The target is the organic hydroperoxide resistance protein from leotiomyceta.

Target sequence: MAKALGGQGDVGKTNPEELFAAGYGACFQSAMNASAISLKIKMPEREEDSVVETTVHLVGDMKKLDMGIRVDMKVKVKGLERNQLEKVVAKAKEVCPYSRATKGNVTTNIEVVHG

Starting nanobody, numbered sequentially like the target rather than by an antibody scheme: EVQLVESGGGLVQPGGSLRLSCAASGRTSGIDLMAWFRQAPGQEREFVAGIRVEINIILYADSVRGRFTNSRDNSKNTLYLQMNSLRAEDTAVYYCAATRNYKHGALGAQETYDYWGQGTLVTVSS

Here is the predicted structure of the unmutated complex.
């Protein structure tokens, strides 16, 4: 379950960057949960203790119509040591469909924040 | 076989900023984890920030999170540490560290890293 709406104040608008951020964040949270099970690492039971904050930035040169996106994520998971969380996030990046779809084309920066 | 050279250290007042650079040279292929450590006089070397190179997973020590930014330039073998809102307790020699083929280990443990720079001194004093 994900709380990764980058533009949460704009719910109901058709901003493409916010829609991509919401989808990616939700996908990434699910991938983390699956990855943690595979790694035998226990994720917190409370939803508010596992948060993926996702922001999508439009990048490039709009005057030349040479535009792309950059994704920045902050992963905040309480109750995990930094090394455990890094393992979960690294595995999640390998298996998340959005990460796989954007590989090689979209810069994605993931900050691991431990609780 | 891998050389790491830090630069950018100096004297700065509390609240100030510095940007450290770590240039990697030599046989750099396969380096997949780089980090900054620091050591104040009489203290053990401590982890500051790390980055999983190529997959861009970034970690910070709690004491610097929100004030320091760890980054790399695209496709460059140079690691940067932007240090803002500096405090007296940030005074230390800052070391760049790297390893290749990282599989396991603690990201904050010195033993994880095979290659080390000679360090750059940061002094925060009024």
């Amino acid at each position: 379950m994900a709380k990764a709406l980058g533009g949460q104040g704009d719910v109901g608008k058709t901003n493409p960057e916010e829609l991509f951020a919401a989808g990616y964040g939700a996908c990434f949270q699910s991938a983390m949960n699956a990855s943690a099970i595979s790694l035998k690492i226990k994720m917190p039971e409370r939803e508010e203790d596992s948060v993926v904050e996702t922001t999508v930035h439009l990048v490039g040169d709009m005057k030349k119509l040479d535009m792309g996106i950059r994704v920045d994520m902050k992963v905040k998971v309480k109750g995990l040591e930094r090394n455990q969380l890094e393992k979960v996030v690294a595995k999640a990046k390998e298996v998340c469909p959005y990460s796989r779809a954007t590989k090689g084309n979209v810069t994605t920066n993931i900050e691991v924040v431990h609780g | 076989e891998v050389q790491l050279v830090e630069s950018g250290g100096g004297l700065v007042q509390p609240g100030g900023s510095l940007r450290l650079s770590c240039a990697a040279s030599g046989r750099t292929s396969g380096i997949d984890l780089m980090a900054w450590f620091r050591q104040a006089p009489g203290q053990e070397r401590e982890f500051v920030a790390g980055i999983r190179v190529e997959i861009n997973i970034i970690l910070y020590a709690d004491s610097v999170r929100g004030r320091f930014t760890n980054s790399r330039d695209n496709s460059k073998n140079t690691l940067y540490l932007q240090m803002n809102s500096l405090r007296a307790e940030d005074t230390a020699v800052y070391y760049c560290a790297a390893t290749r083929n990282y599989k396991h280990g603690a990201l904050g443990a010195q033993e994880t890293y095979d290659y080390w720079g000679q360090g750059t001194l940061v002094t925060v004093s009024s």

All structures and binding effects here are model predictions, not experimental findings.

## Mutant 1: positions 55 and 107

What do I55H and L107D do to the starting nanobody? They are predicted to diminish binding. In the starting design, CDR2 residue I55 rests against the target's A90 and K93, while CDR3 residue L107 leans on target E86 and makes a backbone hydrogen bond with N83. The mutant cannot be placed reliably, so its contacts are unknown, and the starting design remains the incumbent.

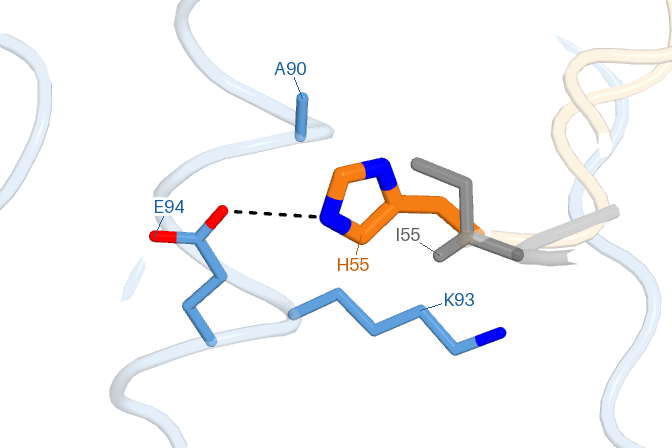
I55H near target A90, K93 and E94, with the old side chain in gray, the new one in orange and target residues in blue. Each close-up shows one of several predicted models, with close polar atoms joined by dashes; the text counts only contacts that most of the models share.

## Mutant 2: positions 55 and 102

How does I55F fare alongside Y102P? Predicted affinity is lower, and the pair is dropped. Phenylalanine puts a rigid ring where I55 meets target A90 and K93, and proline constrains CDR3 where Y102 grazes target E86. Either could disturb the fit, but the modelled pose is too uncertain to say.

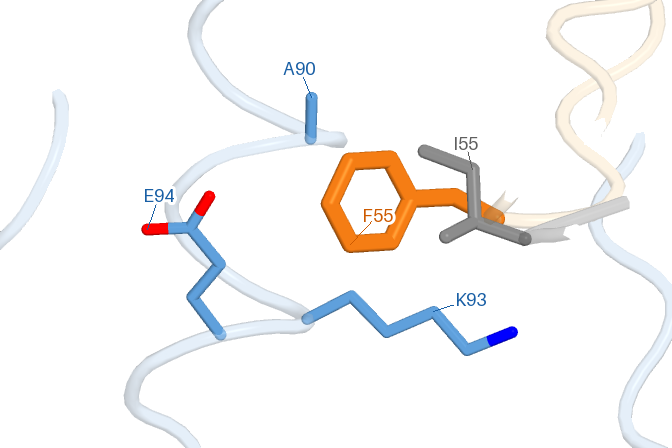
I55F beside target A90, K93 and E94.

## Mutant 3: positions 52 and 57

What happens with R52Y and I57K in CDR2? The pair is predicted to destabilize the complex severely. Tyrosine cannot reproduce the salt bridge from R52 to target E86, and lysine brings a charge to where I57 covers the target's nonpolar V89 and A90. Both are plausible costs, though no dependable pose emerges to confirm them.

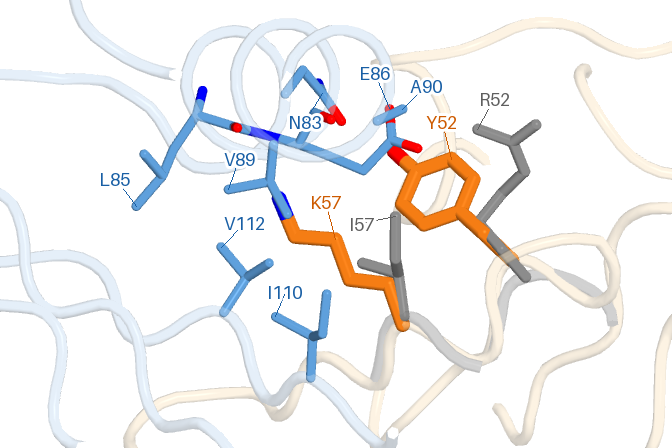
R52Y and I57K, overlaid on the earlier design's pose, near target E86, V89 and A90.

## Mutant 4: positions 32 and 56

Does the nanobody tolerate D32Y with N56Q? Predicted affinity is much lower. D32, in CDR1, has no lasting contact with the target, whereas N56 hydrogen-bonds to target N109 and pairs its backbone with I110 on a target strand. Glutamine's extra methylene might spoil that geometry, but the mutant's placement is uncertain and D32Y could also contribute.

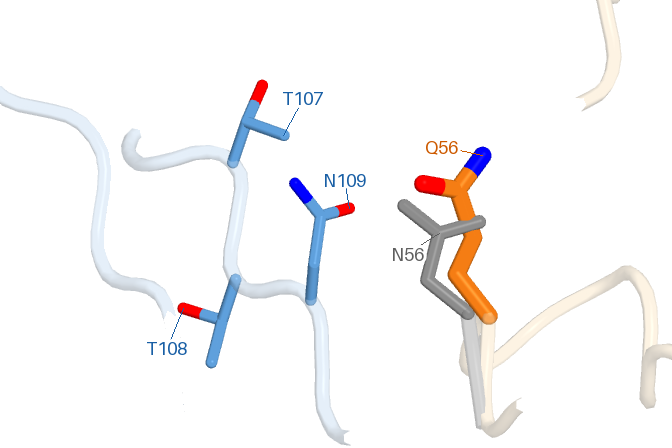
N56Q, overlaid on the earlier design's pose, beside target T107, T108 and N109.

## Mutant 5: positions 52, 59 and 102

What comes of combining R52S, L59Y and Y102L? They are predicted to diminish binding sharply. All three original residues touch target E86, and L59 also lies against R82 and V112. Serine gives up the salt bridge, tyrosine needs more room at 59, and leucine has no hydroxyl to offer at 102. Without a trustworthy pose, these effects cannot be separated.

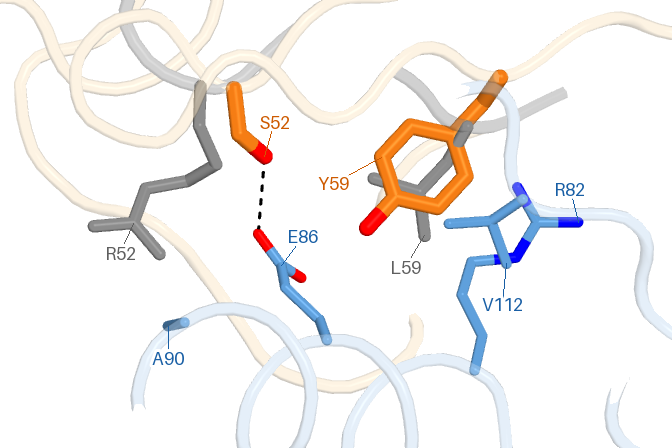
R52S and L59Y with target R82, E86, A90 and V112.

## Mutant 6: positions 52, 59 and 105

How about R52I, L59G and G105P? A large drop in affinity is predicted. Besides losing the salt bridge to target E86, the nanobody loses the whole side chain that reaches target V112 from position 59. Proline also stiffens CDR3 where G105 skims target N83. The model settles on no clear arrangement, leaving the cause open.

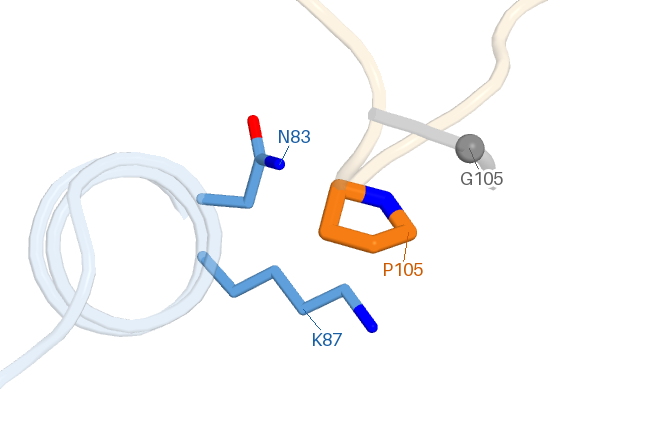
G105P, overlaid on the earlier design's pose, near target N83 and K87.

## Mutant 7: positions 105 and 107

What do G105Y and L107V do in CDR3? They are predicted to destabilize the complex greatly. Both positions face the target helix around N83, and L107 also contacts E86. Glycine allows backbone shapes that are difficult for tyrosine, and valine has less reach than leucine. The loop may fit less well as a result, although its new position is unresolved.

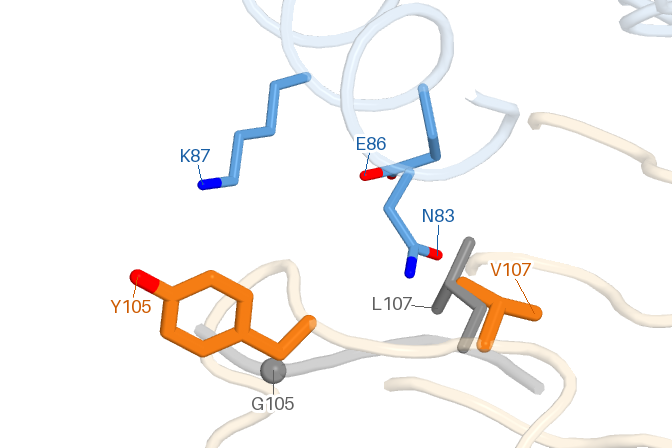
G105Y and L107V near target N83, E86 and K87.

## Mutant 8: positions 57 and 59

What if I57K is paired with L59F? Predicted affinity is again far lower, with no reliable pose. I57 and L59 together cover a nonpolar patch formed by the target's V89, A90 and V112. Both mutants containing I57K fare badly, which fits the cost of burying a charge there, but neither tests it alone.

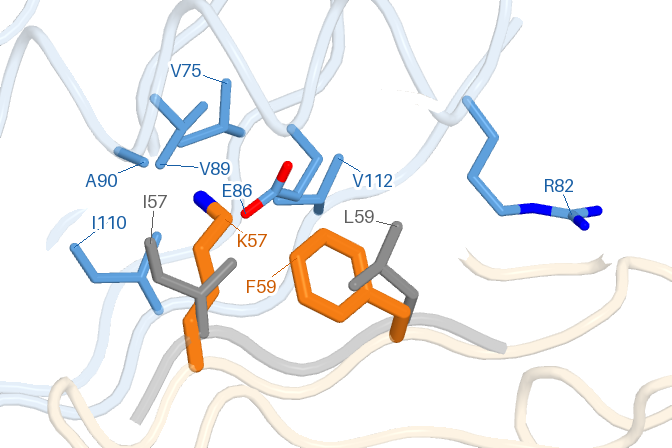
I57K and L59F, overlaid on the earlier design's pose, near target E86, V89, A90 and V112.

## Mutant 9: positions 52 and 56

Where do R52N and N56Y leave the complex? They are predicted to destabilize it substantially. Asparagine is short and uncharged, so the salt bridge to target E86 cannot persist. Tyrosine puts a large ring where N56 bonds to target N109 and I110. These readings rest on the old contacts, since the new ones cannot be established.

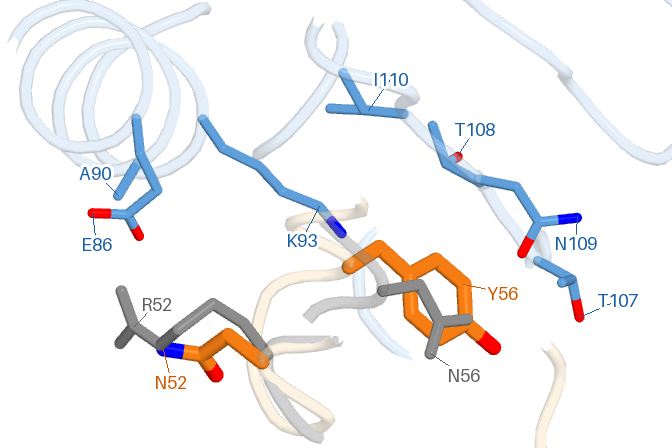
R52N and N56Y, overlaid on the earlier design's pose, near target E86, N109 and I110.

## Mutant 10: positions 59 and 105

What is the effect of L59Q with G105T? The prediction is a steep loss of binding, and the starting design stays the incumbent. Glutamine makes the contact with target V112 polar, while threonine adds a branched side chain close to target N83. Either might be unfavorable, but the pose is too doubtful to tell.

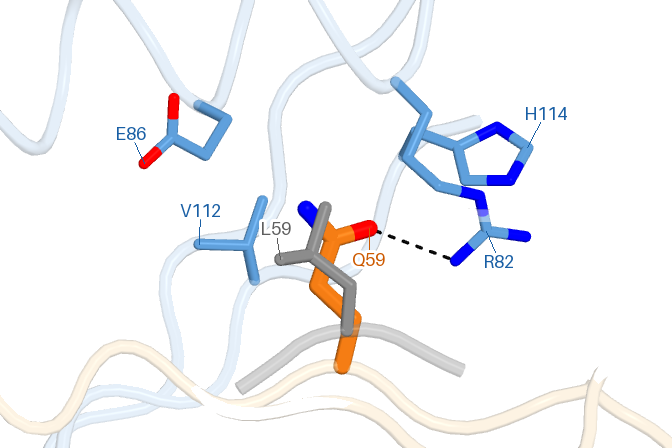
L59Q among target R82, E86, V112 and H114.

## Mutant 11: positions 104 and 107

How do H104Y and L107D perform together? They are predicted to boost binding greatly, and this mutant becomes the incumbent. H104 makes no stable contact, but Y104 lies along the target helix against N83, E86, K87 and A90. D107 trades leucine's contacts for a salt bridge with target R82, though it also sits near the like charge of E86.

The surrounding interface rearranges too. The nanobody's Y102 and the backbone of G105 now hydrogen-bond to target E86, and I58 meets target N109. Meanwhile R52 lets go of target E86, and L59 leaves R82. Because L107D also appears in mutant 1, the tyrosine probably matters a good deal, but it is not tested alone.

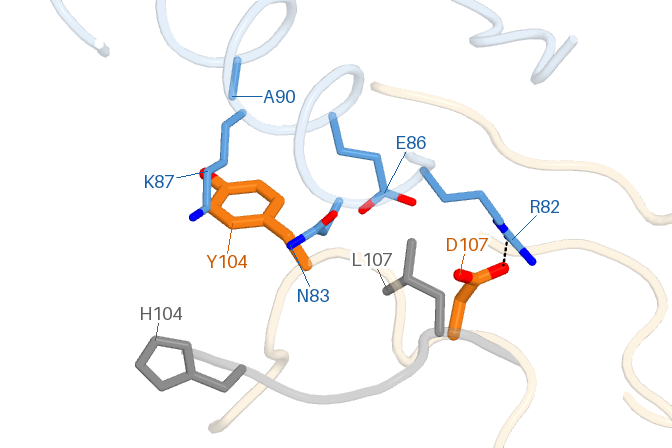
H104Y and L107D, with the old binder overlaid on the new pose, near target R82, N83, E86, K87 and A90.

## Mutant 12: positions 52 and 55

What do R52I and I55H do to the new incumbent? Predicted affinity is higher, and both are carried forward. R52 has no salt bridge left to lose, and isoleucine lightly touches target E86. H55 keeps the contact with target A90 and the backbone hydrogen bond to K93, while also resting against K93 and E94. A polar ring plausibly suits those charged neighbors.

Both mutations appear in earlier mutants with lower predicted affinity, so their effects seem to depend on what accompanies them.

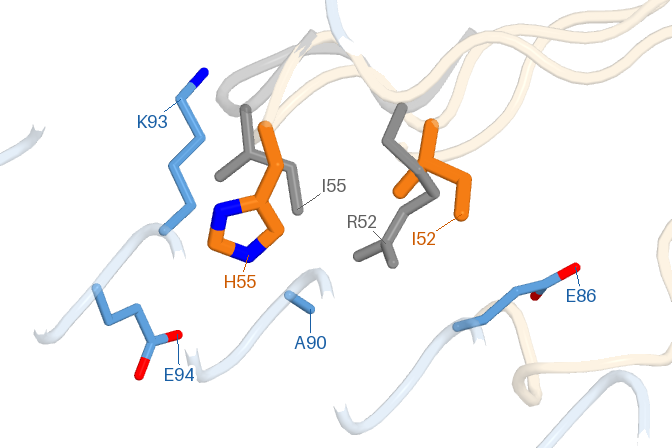
R52I and I55H with target E86, A90, K93 and E94.

## Mutant 13: positions 58, 59 and 103

What follows from I58L, L59M and K103E? The trio is predicted to stabilize the complex, making it the incumbent. L58 preserves the backbone hydrogen bonds to target I110 and V112, while its side chain contact shifts from N109 to E111. M59 stays against target V112 but no longer against E86. Position 103 has no persistent contact before or after. These small shifts do not clearly explain the gain.

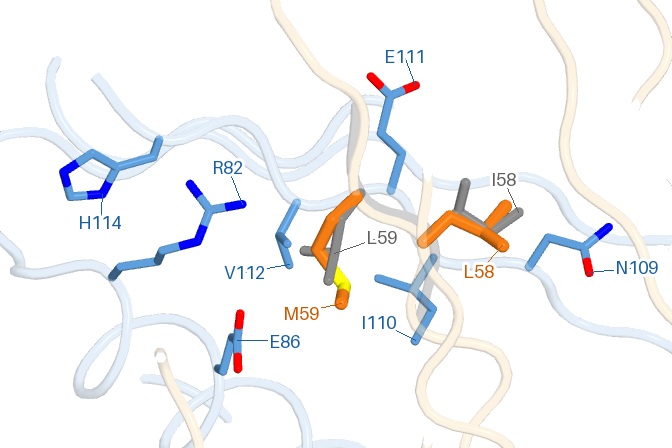
I58L and L59M near target E86, N109, I110, E111 and V112.

## Mutant 14: positions 55 and 104

How does the incumbent respond to H55D and Y104W? They are predicted to diminish binding and are not kept. W104 touches the same helix residues as tyrosine. D55 retains only the backbone bond to target K93, losing histidine's snug contact with A90, K93 and E94, along with a hydrogen bond to E94 seen in the incumbent. That points to the short, acidic aspartate, although tryptophan may share the cost.

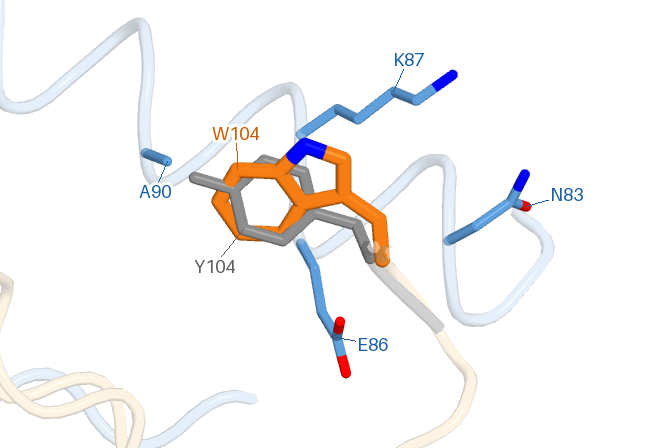
Y104W against target N83, E86, K87 and A90.

## Mutant 15: positions 104, 105 and 107

What about Y104D, G105S and D107L? Predicted affinity is far lower than the incumbent's. D104 only brushes target K87, S105 loses glycine's backbone bond to E86, and L107 gives up the salt bridge with R82. There is some compensation: L107 rests on target E86 and makes a backbone hydrogen bond with it, I57 reaches target I110, and M59 meets R82 and E86. Evidently this does not make up for the lost CDR3 contacts.

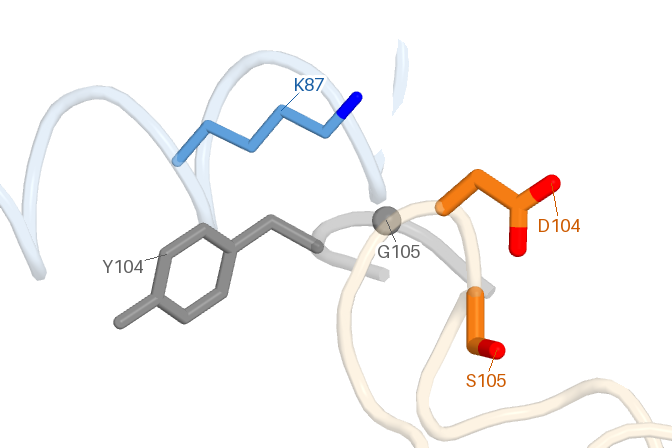
Y104D and G105S, with the old binder overlaid on the new pose, near target K87.

## Mutant 16: positions 52 and 107

What do I52R and D107R bring? They are predicted to destabilize the complex markedly. I52 sits against target E86 in the incumbent, but the restored arginine finds no steady partner. R107 reverses aspartate's arrangement, forming a salt bridge with target E86 while approaching the positive R82. M59 gains contact with target E86, and H55 slips off A90. The result suggests that these two salt bridges are not interchangeable, though the loss at 52 may also count.

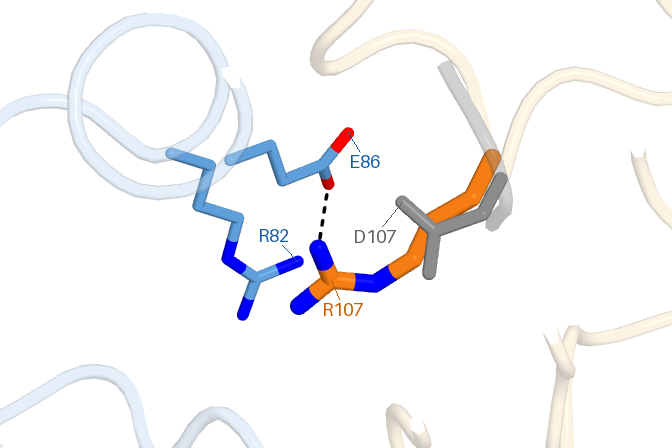
D107R with target R82 and E86.

## Mutant 17: positions 52, 58 and 102

How do I52V, L58M and Y102Q compare with the incumbent? They are predicted to diminish binding heavily, so the incumbent stands. Valine shortens a side chain that touches target E86, methionine alters the residue paired with the target's I110 and V112, and glutamine may not reproduce the hydrogen bond from Y102 to E86. No credible pose is available to show which matters.

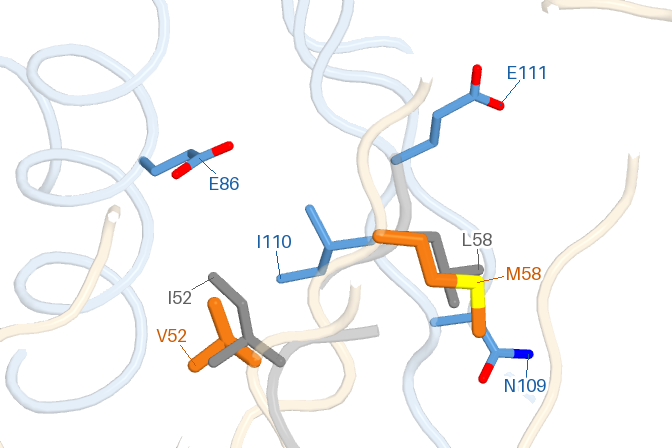
I52V and L58M near target E86, N109, I110 and E111.

## What this target wants

The best design is mutant 13, carrying R52I, I55H, I58L, L59M, K103E, H104Y and L107D. Its interface is modelled with confidence, and its predicted affinity is far higher than that of the starting nanobody.

Its sequence: EVQLVESGGGLVQPGGSLRLSCAASGRTSGIDLMAWFRQAPGQEREFVAGIIVEHNILMYADSVRGRFTNSRDNSKNTLYLQMNSLRAEDTAVYYCAATRNYEYGADGAQETYDYWGQGTLVTVSS

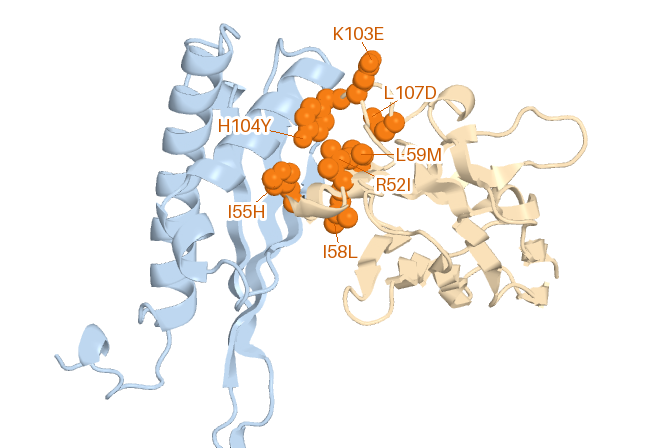
The whole final complex, with the target in pale blue, the binder in pale orange and side chains that differ from the start as orange spheres.

The predictions favor a binder that grips both the target helix from R82 to E94 and the strand from N109 to V112. Along the helix, they favor an aromatic residue at binder position 104, with tyrosine the best supported, and aspartate at 107 facing target R82. Target E86 is served by hydrogen bonds from Y102 and the G105 backbone, plus a nonpolar contact from I52. Histidine at 55 suits the target's A90, K93 and E94.

Along the strand, the favored design pairs the backbones of N56 and L58 with the target's I110 and V112, and N56 also bonds to N109. Nonpolar side chains at 57 and 59 cover target V89, A90 and V112. The framework helps too, with Y60 against target E111 and R65 forming a salt bridge to it.

The predictions argue against lysine at 57, aspartate at 55 or 104, arginine at 107, and replacing N56, Y102 or G105. Every mutant changes several residues, so these preferences are inferences from combinations, and a mutation that fares poorly in one setting may deserve another try in a different one.